Antibody Fv variants against a Helicobacter DUF86 domain-containing protein

Target, the DUF86 domain-containing protein from Helicobacter: MFSQESIEKLKDVRDRIQYIFNICKEHKGISIALEDTEQAQPAIIMHFIVCKENIEKITYYGDDIFEIFSKEEIVGFRGIRNIASHDYDGLNLAIIEKTIREFLPQIKDRIDTFLEQQENVFTHKKAH

Starting Fv, numbered sequentially along the heavy (H:) and light (L:) chains: VH: QVQLVQSGAEVKKPGSSVKVSCKASGGTFDDYDYSWVRQAPGQGLEYLGWIGPEIDYTKYNEKFKGRVTITADKSTSTAYMELSSLRSEDTAVYYCAREYYFSWLYSGDMYWGQGTMVTVSS VL: DVVMTQSPLSLPVTLGQPASISCRSSQSLRFLRVFSSLYWFQQRPGQSPRRLIYKASNRDSGVPDRFSGSGSGTDFTLKISRVEAEDVGVYYCMQSLQWPFTFGQGTKLEIK

Co-folded model of the target and the binder:
Amino acid sequence: MFSQESIEKLKDVRDRIQYIFNICKEHKGISIALEDTEQAQPAIIMHFIVCKENIEKITYYGDDIFEIFSKEEIVGFRGIRNIASHDYDGLNLAIIEKTIREFLPQIKDRIDTFLEQQENVFTHKKAH
Amino acid sequence: QVQLVQSGAEVKKPGSSVKVSCKASGGTFDDYDYSWVRQAPGQGLEYLGWIGPEIDYTKYNEKFKGRVTITADKSTSTAYMELSSLRSEDTAVYYCAREYYFSWLYSGDMYWGQGTMVTVSS
Amino acid sequence: DVVMTQSPLSLPVTLGQPASISCRSSQSLRFLRVFSSLYWFQQRPGQSPRRLIYKASNRDSGVPDRFSGSGSGTDFTLKISRVEAEDVGVYYCMQSLQWPFTFGQGTKLEIK
Repeated sequence: MFSQESIEKLKDVRDRIQYIFNICKEHKGISIALEDTEQAQPAIIMHFIVCKENIEKITYYGDDIFEIFSKEEIVGFRGIRNIASHDYDGLNLAIIEKTIREFLPQIKDRIDTFLEQQENVFTHKKAH
Repeated sequence: QVQLVQSGAEVKKPGSSVKVSCKASGGTFDDYDYSWVRQAPGQGLEYLGWIGPEIDYTKYNEKFKGRVTITADKSTSTAYMELSSLRSEDTAVYYCAREYYFSWLYSGDMYWGQGTMVTVSS
Repeated sequence: DVVMTQSPLSLPVTLGQPASISCRSSQSLRFLRVFSSLYWFQQRPGQSPRRLIYKASNRDSGVPDRFSGSGSGTDFTLKISRVEAEDVGVYYCMQSLQWPFTFGQGTKLEIK
């Protein structure tokens, strides 16, 4: 059973993923949005960084992040932050595009499923 | 150059504890995750747990039922694994390893310590 | 736990000939349709393990190109195109999709 603080961080991660999708839709494509170095690209990267930070805060609240995310998912968010914070000249936009297209939708679905399960476990435990 | 140097071999009695150290050199200590893996004589590899020092989180193999404690000390660039309530079945070589990640598709190099033999006998 | 099954467990090979090692998992190792969380390690006699392949098919730095990994889902293969004397040792596959991470039994490669 995750704490309320951890649940709020997970909801923020879900919302940030949706913001990335919205930015890409407004630019009519993921690659097009990532080519916009003035607005969309920095916004997308900032949302990834905020996701990483919120995921890490769950550990500070004492909850087991690995009930939701695999090691690969956790280290993947760290990898994006490391690329973004070191040097934008080294940023590999193809990796970010593939992440948005292929990883983020399934990660969001997993967060949604987990949040539903947390409510069901809480309700079941109270009934008994 | 990256190196992981582990503490020396230990002989322990059943019921005691052992703490193995893994000193890292090269790179920034917090940029890596540290894993502990063991190998009983003539046997395969078994994962004990791992630690991410950046946010100080750990994951333990439930097989050990809370007998494993993994910690890290950034000031000395050293990871530790402590195994308590030792049994003869815990006789093994204990390895630390570290890995850098920079994307979901690609990983940096992985480095292993030299191993620490822990012998549990009465 | 995910069970990893290697075949063969013992592999005698003539120098200069190819070698092939199979690994099968009890569950799909596919991560989000992007890669398989499958890894190959080499342990030479008396040495620490060394990672050869990560995410099914990517060679680690410094691993000779005669080593290649393939497969997805539940069935994976490590190939050595021409076995050299230094390739003697035990090879392990490992999955990191589901905790605890688990290894195969090992395949002992020997020169005939």

All structures and binding outcomes here are computed predictions, not measurements.

1. With H:F102M in place, the binder is predicted to match the template, which is the best design so far and at this point the starting Fv. In CDR-H3, H:F102 only grazes target G79, I80 and I83, and methionine does the same. Exchanging one lightly engaged hydrophobic side chain for another seems to matter little, even though L:L32 loses contact with target F103. The template stays.

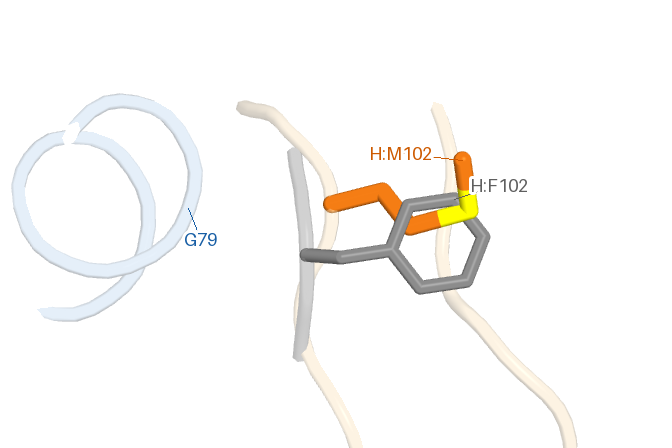
H:F102M near target G79, with the old side chain gray, the new one orange and the target blue. These views use one predicted model apiece and draw its polar contacts as dashes; the text goes by what most predictions agree on, which may be fewer bonds.

2. The binder bearing H:L105W performs like the template in the prediction. This CDR-H3 leucine rests against target K98, while tryptophan also reaches target E102 and F103. The wider coverage brings no evident benefit, and the substitution is not kept.

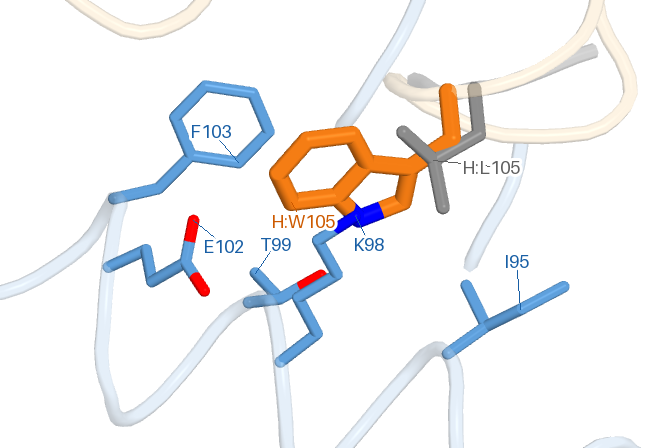
H:L105W with target I95, K98, T99, E102 and F103.

3. Bottom line on H:W50G/L:S37Y: poorer predicted binding. In the template, H:W50 of CDR-H2 lies against target F66 and K71, and L:S37 of CDR-L1 just brushes target E72. The variant cannot be placed reliably, so its contacts are unknown. Glycine removes a broad aromatic surface and tyrosine may crowd a small site, so either could be responsible. Neither is kept.

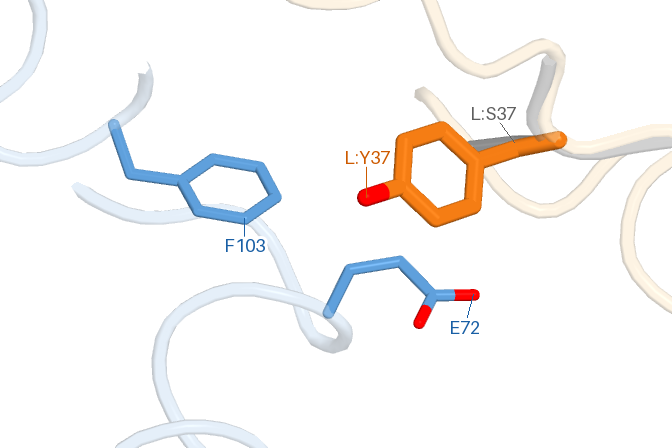
L:S37Y, overlaid on the template's pose, with target E72 and F103.

4. Once H:Y57R is introduced, the modelled interaction with the target weakens. The CDR-H2 tyrosine covers a largely nonpolar patch formed by target T59, I65 and F66. No trustworthy complex emerges for arginine, but a flexible, charged side chain is plausibly a poor replacement for a ring on this surface. Tyrosine stays.

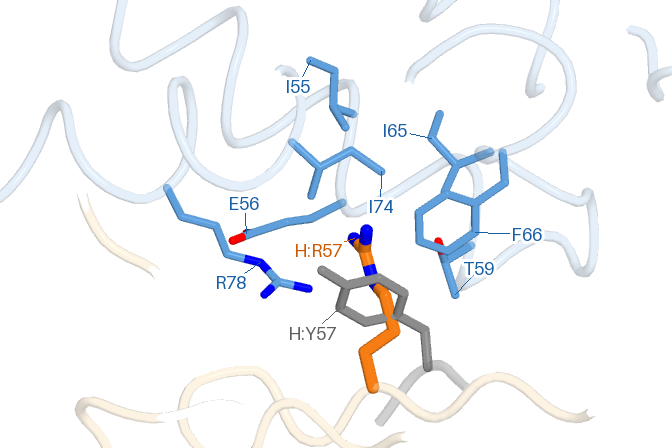
H:Y57R with target E56, T59, I65, F66 and R78.

5. According to the structural model, H:Y57N decreases binding to the target. The binder's placement is again uncertain. Asparagine is neutral, but probably too short and polar to cover target T59, I65 and F66. Together with design 4, this points to loss of the aromatic ring as the shared cost. The template is unchanged.

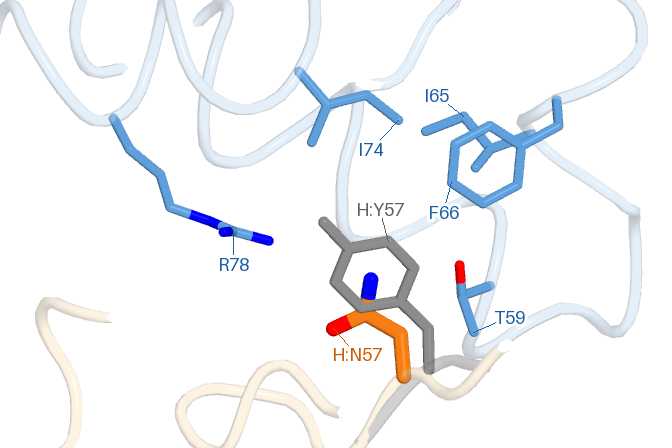
H:Y57N with target T59, I65, F66, I74 and R78.

6. With H:D33E in place, the binder appears to match the template in predicted binding. The CDR-H1 aspartate forms a salt bridge with target R78. Glutamate preserves it and adds contact with target V75. Either length of acid seems able to serve the arginine, and the template retains aspartate.

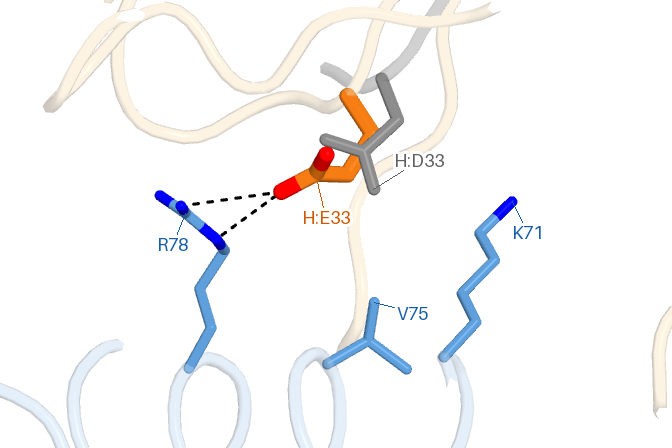
H:D33E with target K71, V75 and R78.

7. The binder bearing H:W104F is predicted to outperform the template. The CDR-H3 tryptophan sits among target helix residues E73, G76, F77, T99, F103 and I107, with hydrogen bonds to the backbone of target E72, E73 and G76. Phenylalanine gives up those bonds, keeps the packing and also reaches target I80. The smaller, wholly nonpolar ring may fit this pocket well enough to outweigh the lost bonds. This design becomes the template.

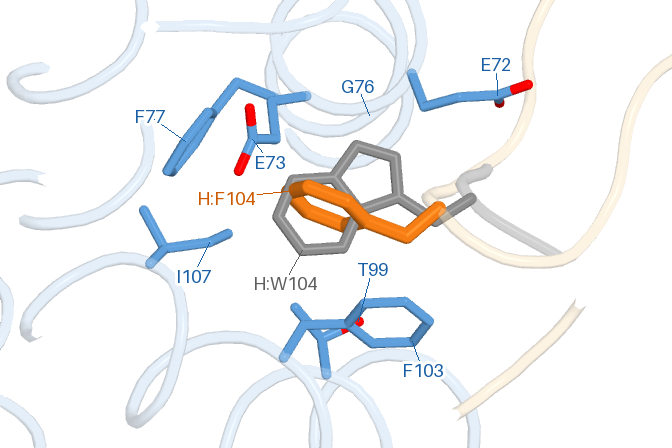
H:W104F among target E73, G76, F77, T99, F103 and I107.

8. Bottom line on H:Y101I: improved binding in the model. The CDR-H3 tyrosine hydrogen-bonds to target K71 and touches target V75. Isoleucine loses that bond, lies against target V75 and R78, and forms a backbone hydrogen bond to target N82. Target R78 also gains a salt bridge with H:E54 and contact with H:I55, while target K71 pairs with H:E99. On the other side, L:K55 loses its salt bridge to target E72 and L:L32 its contact with target F103. The compact side chain may let the heavy-chain loops settle more closely. The substitution joins the template.

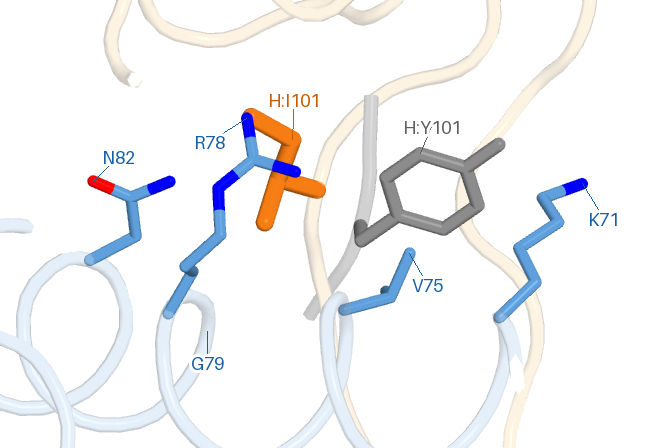
H:Y101I with target K71, V75, R78, G79 and N82.

9. Once H:F104W/L:R33D is introduced, the predicted interaction weakens sharply. In the template, H:F104 occupies the pocket lined by target F77, F103 and I107, and L:R33 of CDR-L1 touches and hydrogen-bonds to target Q106. The variant has no dependable bound structure. It restores the ring disfavored in design 7 and reverses a charge at the interface, but this design alone cannot apportion the loss. Both substitutions are dropped.

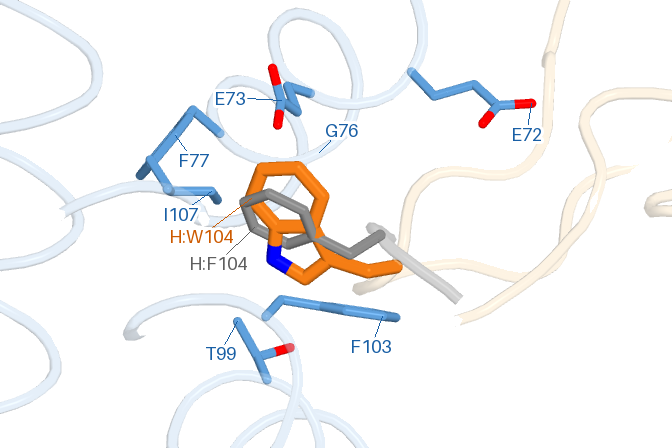
H:F104W with target E73, G76, F77, T99, F103 and I107.

10. According to the structural model, H:S103G reduces binding. The CDR-H3 serine makes only glancing contact with target V75, G76, I83 and I95. Glycine similarly skims target V75, G76, G79 and I80, and H:F104 picks up contact with target I80. These contacts do not explain the decline, though glycine may make the loop too flexible. Serine stays.

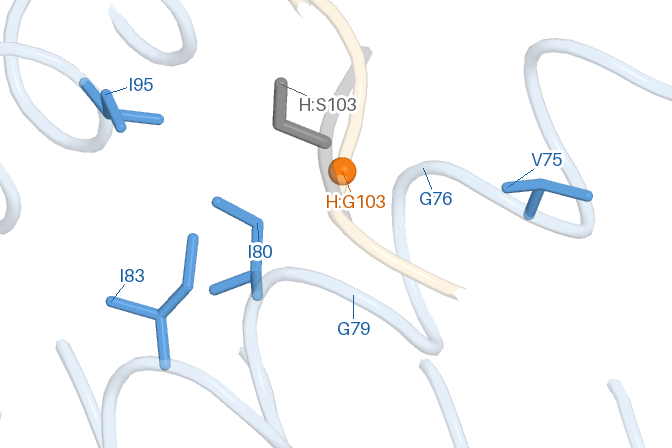
H:S103G with target V75, G76, G79, I80, I83 and I95.

11. With L:F31Q/L:Y39N in place, the binder is expected to bind about as well as the template. In CDR-L1, L:F31 lies across target S70, E72, E73 and F103, and glutamine trades that packing for hydrogen bonds to target S70 and E73. L:Y39 hydrogen-bonds to target E72, whereas asparagine finds no lasting partner. Nearby, L:L32 regains target F103 and L:R33 loses its hydrogen bond to target Q106. Gains and losses may cancel, and the pair is not carried forward.

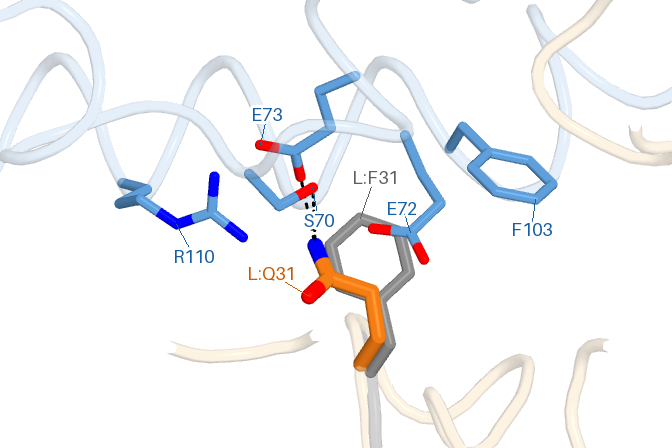
L:F31Q with target S70, E72, E73, F103 and R110.

12. The binder bearing H:F104W underperforms the template in the prediction. Tryptophan retains target G76, T99 and F103 and adds V75, but loses the phenylalanine's contacts with E73, F77 and I107. Other loops shift too: H:Y57 leaves target T59 and I65, H:I55 exchanges target E56 for F66, and H:D33 gains a salt bridge with target K71. The larger ring seems to seat less well, in agreement with design 7. The loss is smaller than in design 9, which suggests that L:R33D added harm there. Phenylalanine stays.

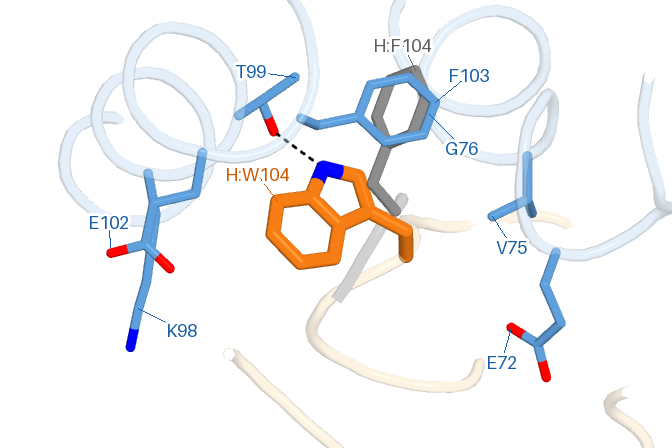
H:F104W with target V75, G76, T99 and F103.

13. Bottom line on H:L105E/L:F31Y: stronger computed binding. In the current template, H:L105 touches target F103. Glutamate keeps that contact and runs alongside target K98, forming a salt bridge with it. L:Y31 preserves the ring's packing against target S70, E72, E73 and F103 and adds a hydrogen bond to E73. Elsewhere, H:E54 closes on target K52 and no longer sits near the like-charged target E56, L:F101 reaches target F66, and L:R33 releases target Q106. Each substitution adds a polar partner without sacrificing packing, a plausible source of the gain, but neither is tested alone. Both enter the template.

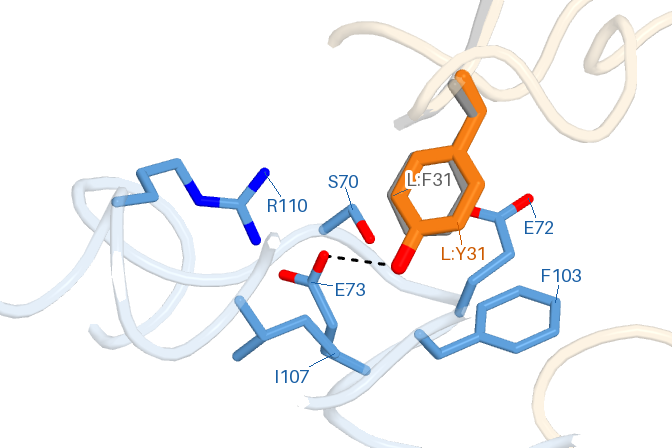
L:F31Y with target S70, E72, E73 and F103.

14. Once H:D33I/L:F101S is introduced, the modelled interaction becomes much weaker. Isoleucine touches target V75 but cannot replace the aspartate's salt bridge to target R78. In CDR-L3, L:F101 leans on target F66 and K71, whereas serine makes no consistent contact. H:I55 and H:I101 also lose target R78, and H:E54 its packing against target K52. A new backbone hydrogen bond from H:D30 to target R78 and contact between H:F104 and target I80 do not compensate. The lost charge pair and the lost ring may both contribute. Neither substitution is kept.

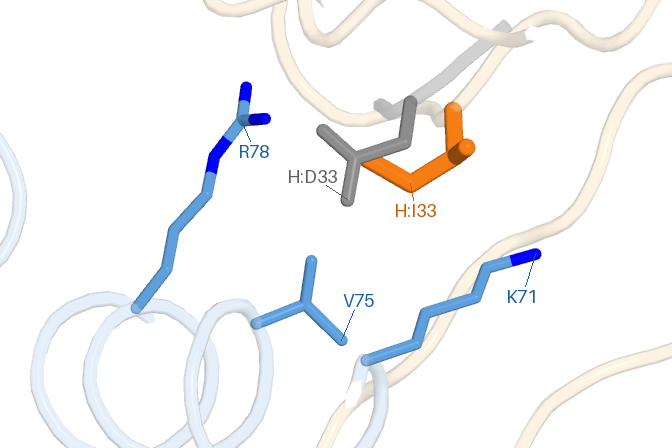
H:D33I with target K71, V75 and R78.

15. According to the structural model, H:E99W/L:W99F greatly decreases binding. In the template, H:E99 of CDR-H3 forms a salt bridge with target K71, and L:W99 of CDR-L3 touches target F66. The variant's orientation is too uncertain to read contacts from. Replacing the acid with a bulky ring rules out that bridge, and the smaller light-chain ring may cover target F66 less well, but the effects cannot be separated. The template stands.

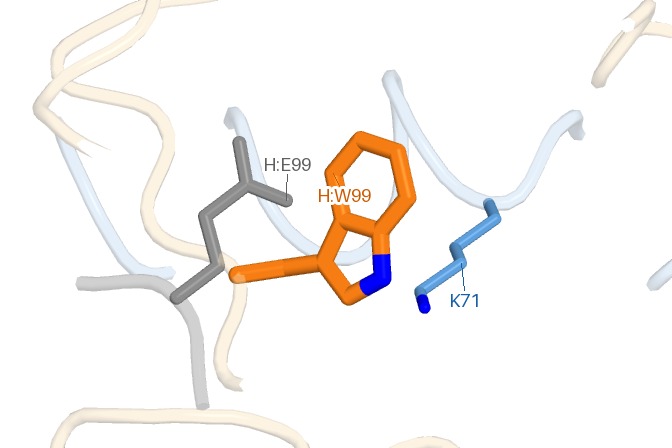
H:E99W with target K71.

16. With H:G52L/H:Y57K in place, the binder is predicted to fall short of the template. In CDR-H2, H:G52 scarcely reaches target R78, while leucine meets target V75. Lysine keeps the contacts of H:Y57 with target T59 and F66, but loses I65 and the hydrogen bond to D64. H:K59 also loses its salt bridge to target D64. Target R78 exchanges contact with H:I55 for new contacts with H:D31 and H:E54. Designs 4 and 5 make the missing tyrosine a likely cause, although the leucine may contribute. Neither is kept.

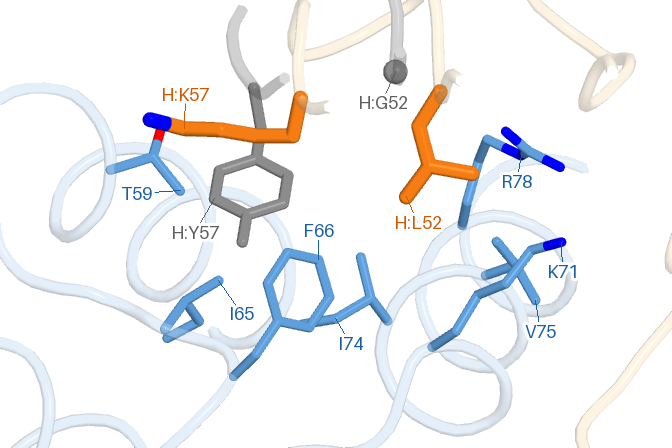
H:G52L/H:Y57K with target T59, I65, F66, V75 and R78.

The best of the series is design 13, which carries H:Y101I/H:W104F/H:L105E/L:F31Y. It is predicted to bind far better than the starting Fv, and its interface is modelled with confidence.

Final sequence: VH: QVQLVQSGAEVKKPGSSVKVSCKASGGTFDDYDYSWVRQAPGQGLEYLGWIGPEIDYTKYNEKFKGRVTITADKSTSTAYMELSSLRSEDTAVYYCAREYIFSFEYSGDMYWGQGTMVTVSS VL: DVVMTQSPLSLPVTLGQPASISCRSSQSLRYLRVFSSLYWFQQRPGQSPRRLIYKASNRDSGVPDRFSGSGSGTDFTLKISRVEAEDVGVYYCMQSLQWPFTFGQGTKLEIK

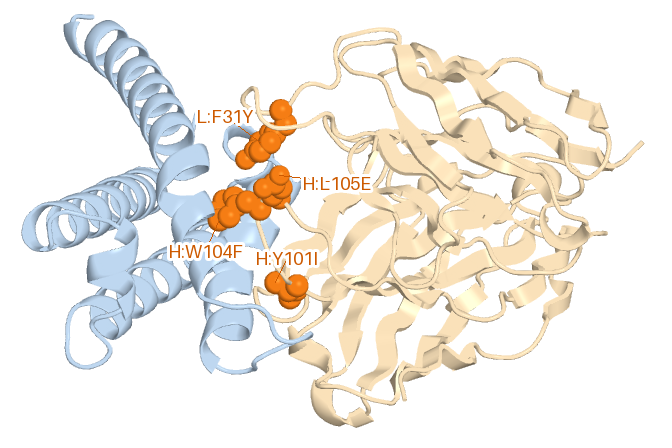
The whole final complex, with the target pale blue, the binder pale orange and the side chains changed by H:Y101I/H:W104F/H:L105E/L:F31Y as orange spheres.

Against this target, the predictions favor well-fitted hydrophobic side chains in CDR-H3. Phenylalanine is preferred to tryptophan at H:104, in the pocket lined by target F77, F103 and I107. Isoleucine is preferred to tyrosine at H:101, against target V75 and R78. Single substitutions support both preferences.

They also favor aromatic cover around target F66. The evidence is clearest for H:Y57, while H:W50, L:W99 and L:F101 are changed only in paired substitutions. Acidic side chains are favored opposite the target's basic residues: aspartate or glutamate at H:33 for R78, H:E99 for K71 and H:E105 for K98, the last supported only together with L:Y31, which hydrogen-bonds to target E73. H:E54, never varied, pairs with target K52, R78 and R81 in the final model.

The predictions disfavor arginine, asparagine and probably lysine at H:57, glycine at H:103, probably aspartate at L:33, and combinations that remove a salt bridge while shrinking a ring near target F66. Extra contact alone, as with tryptophan at H:105, need not improve predicted binding.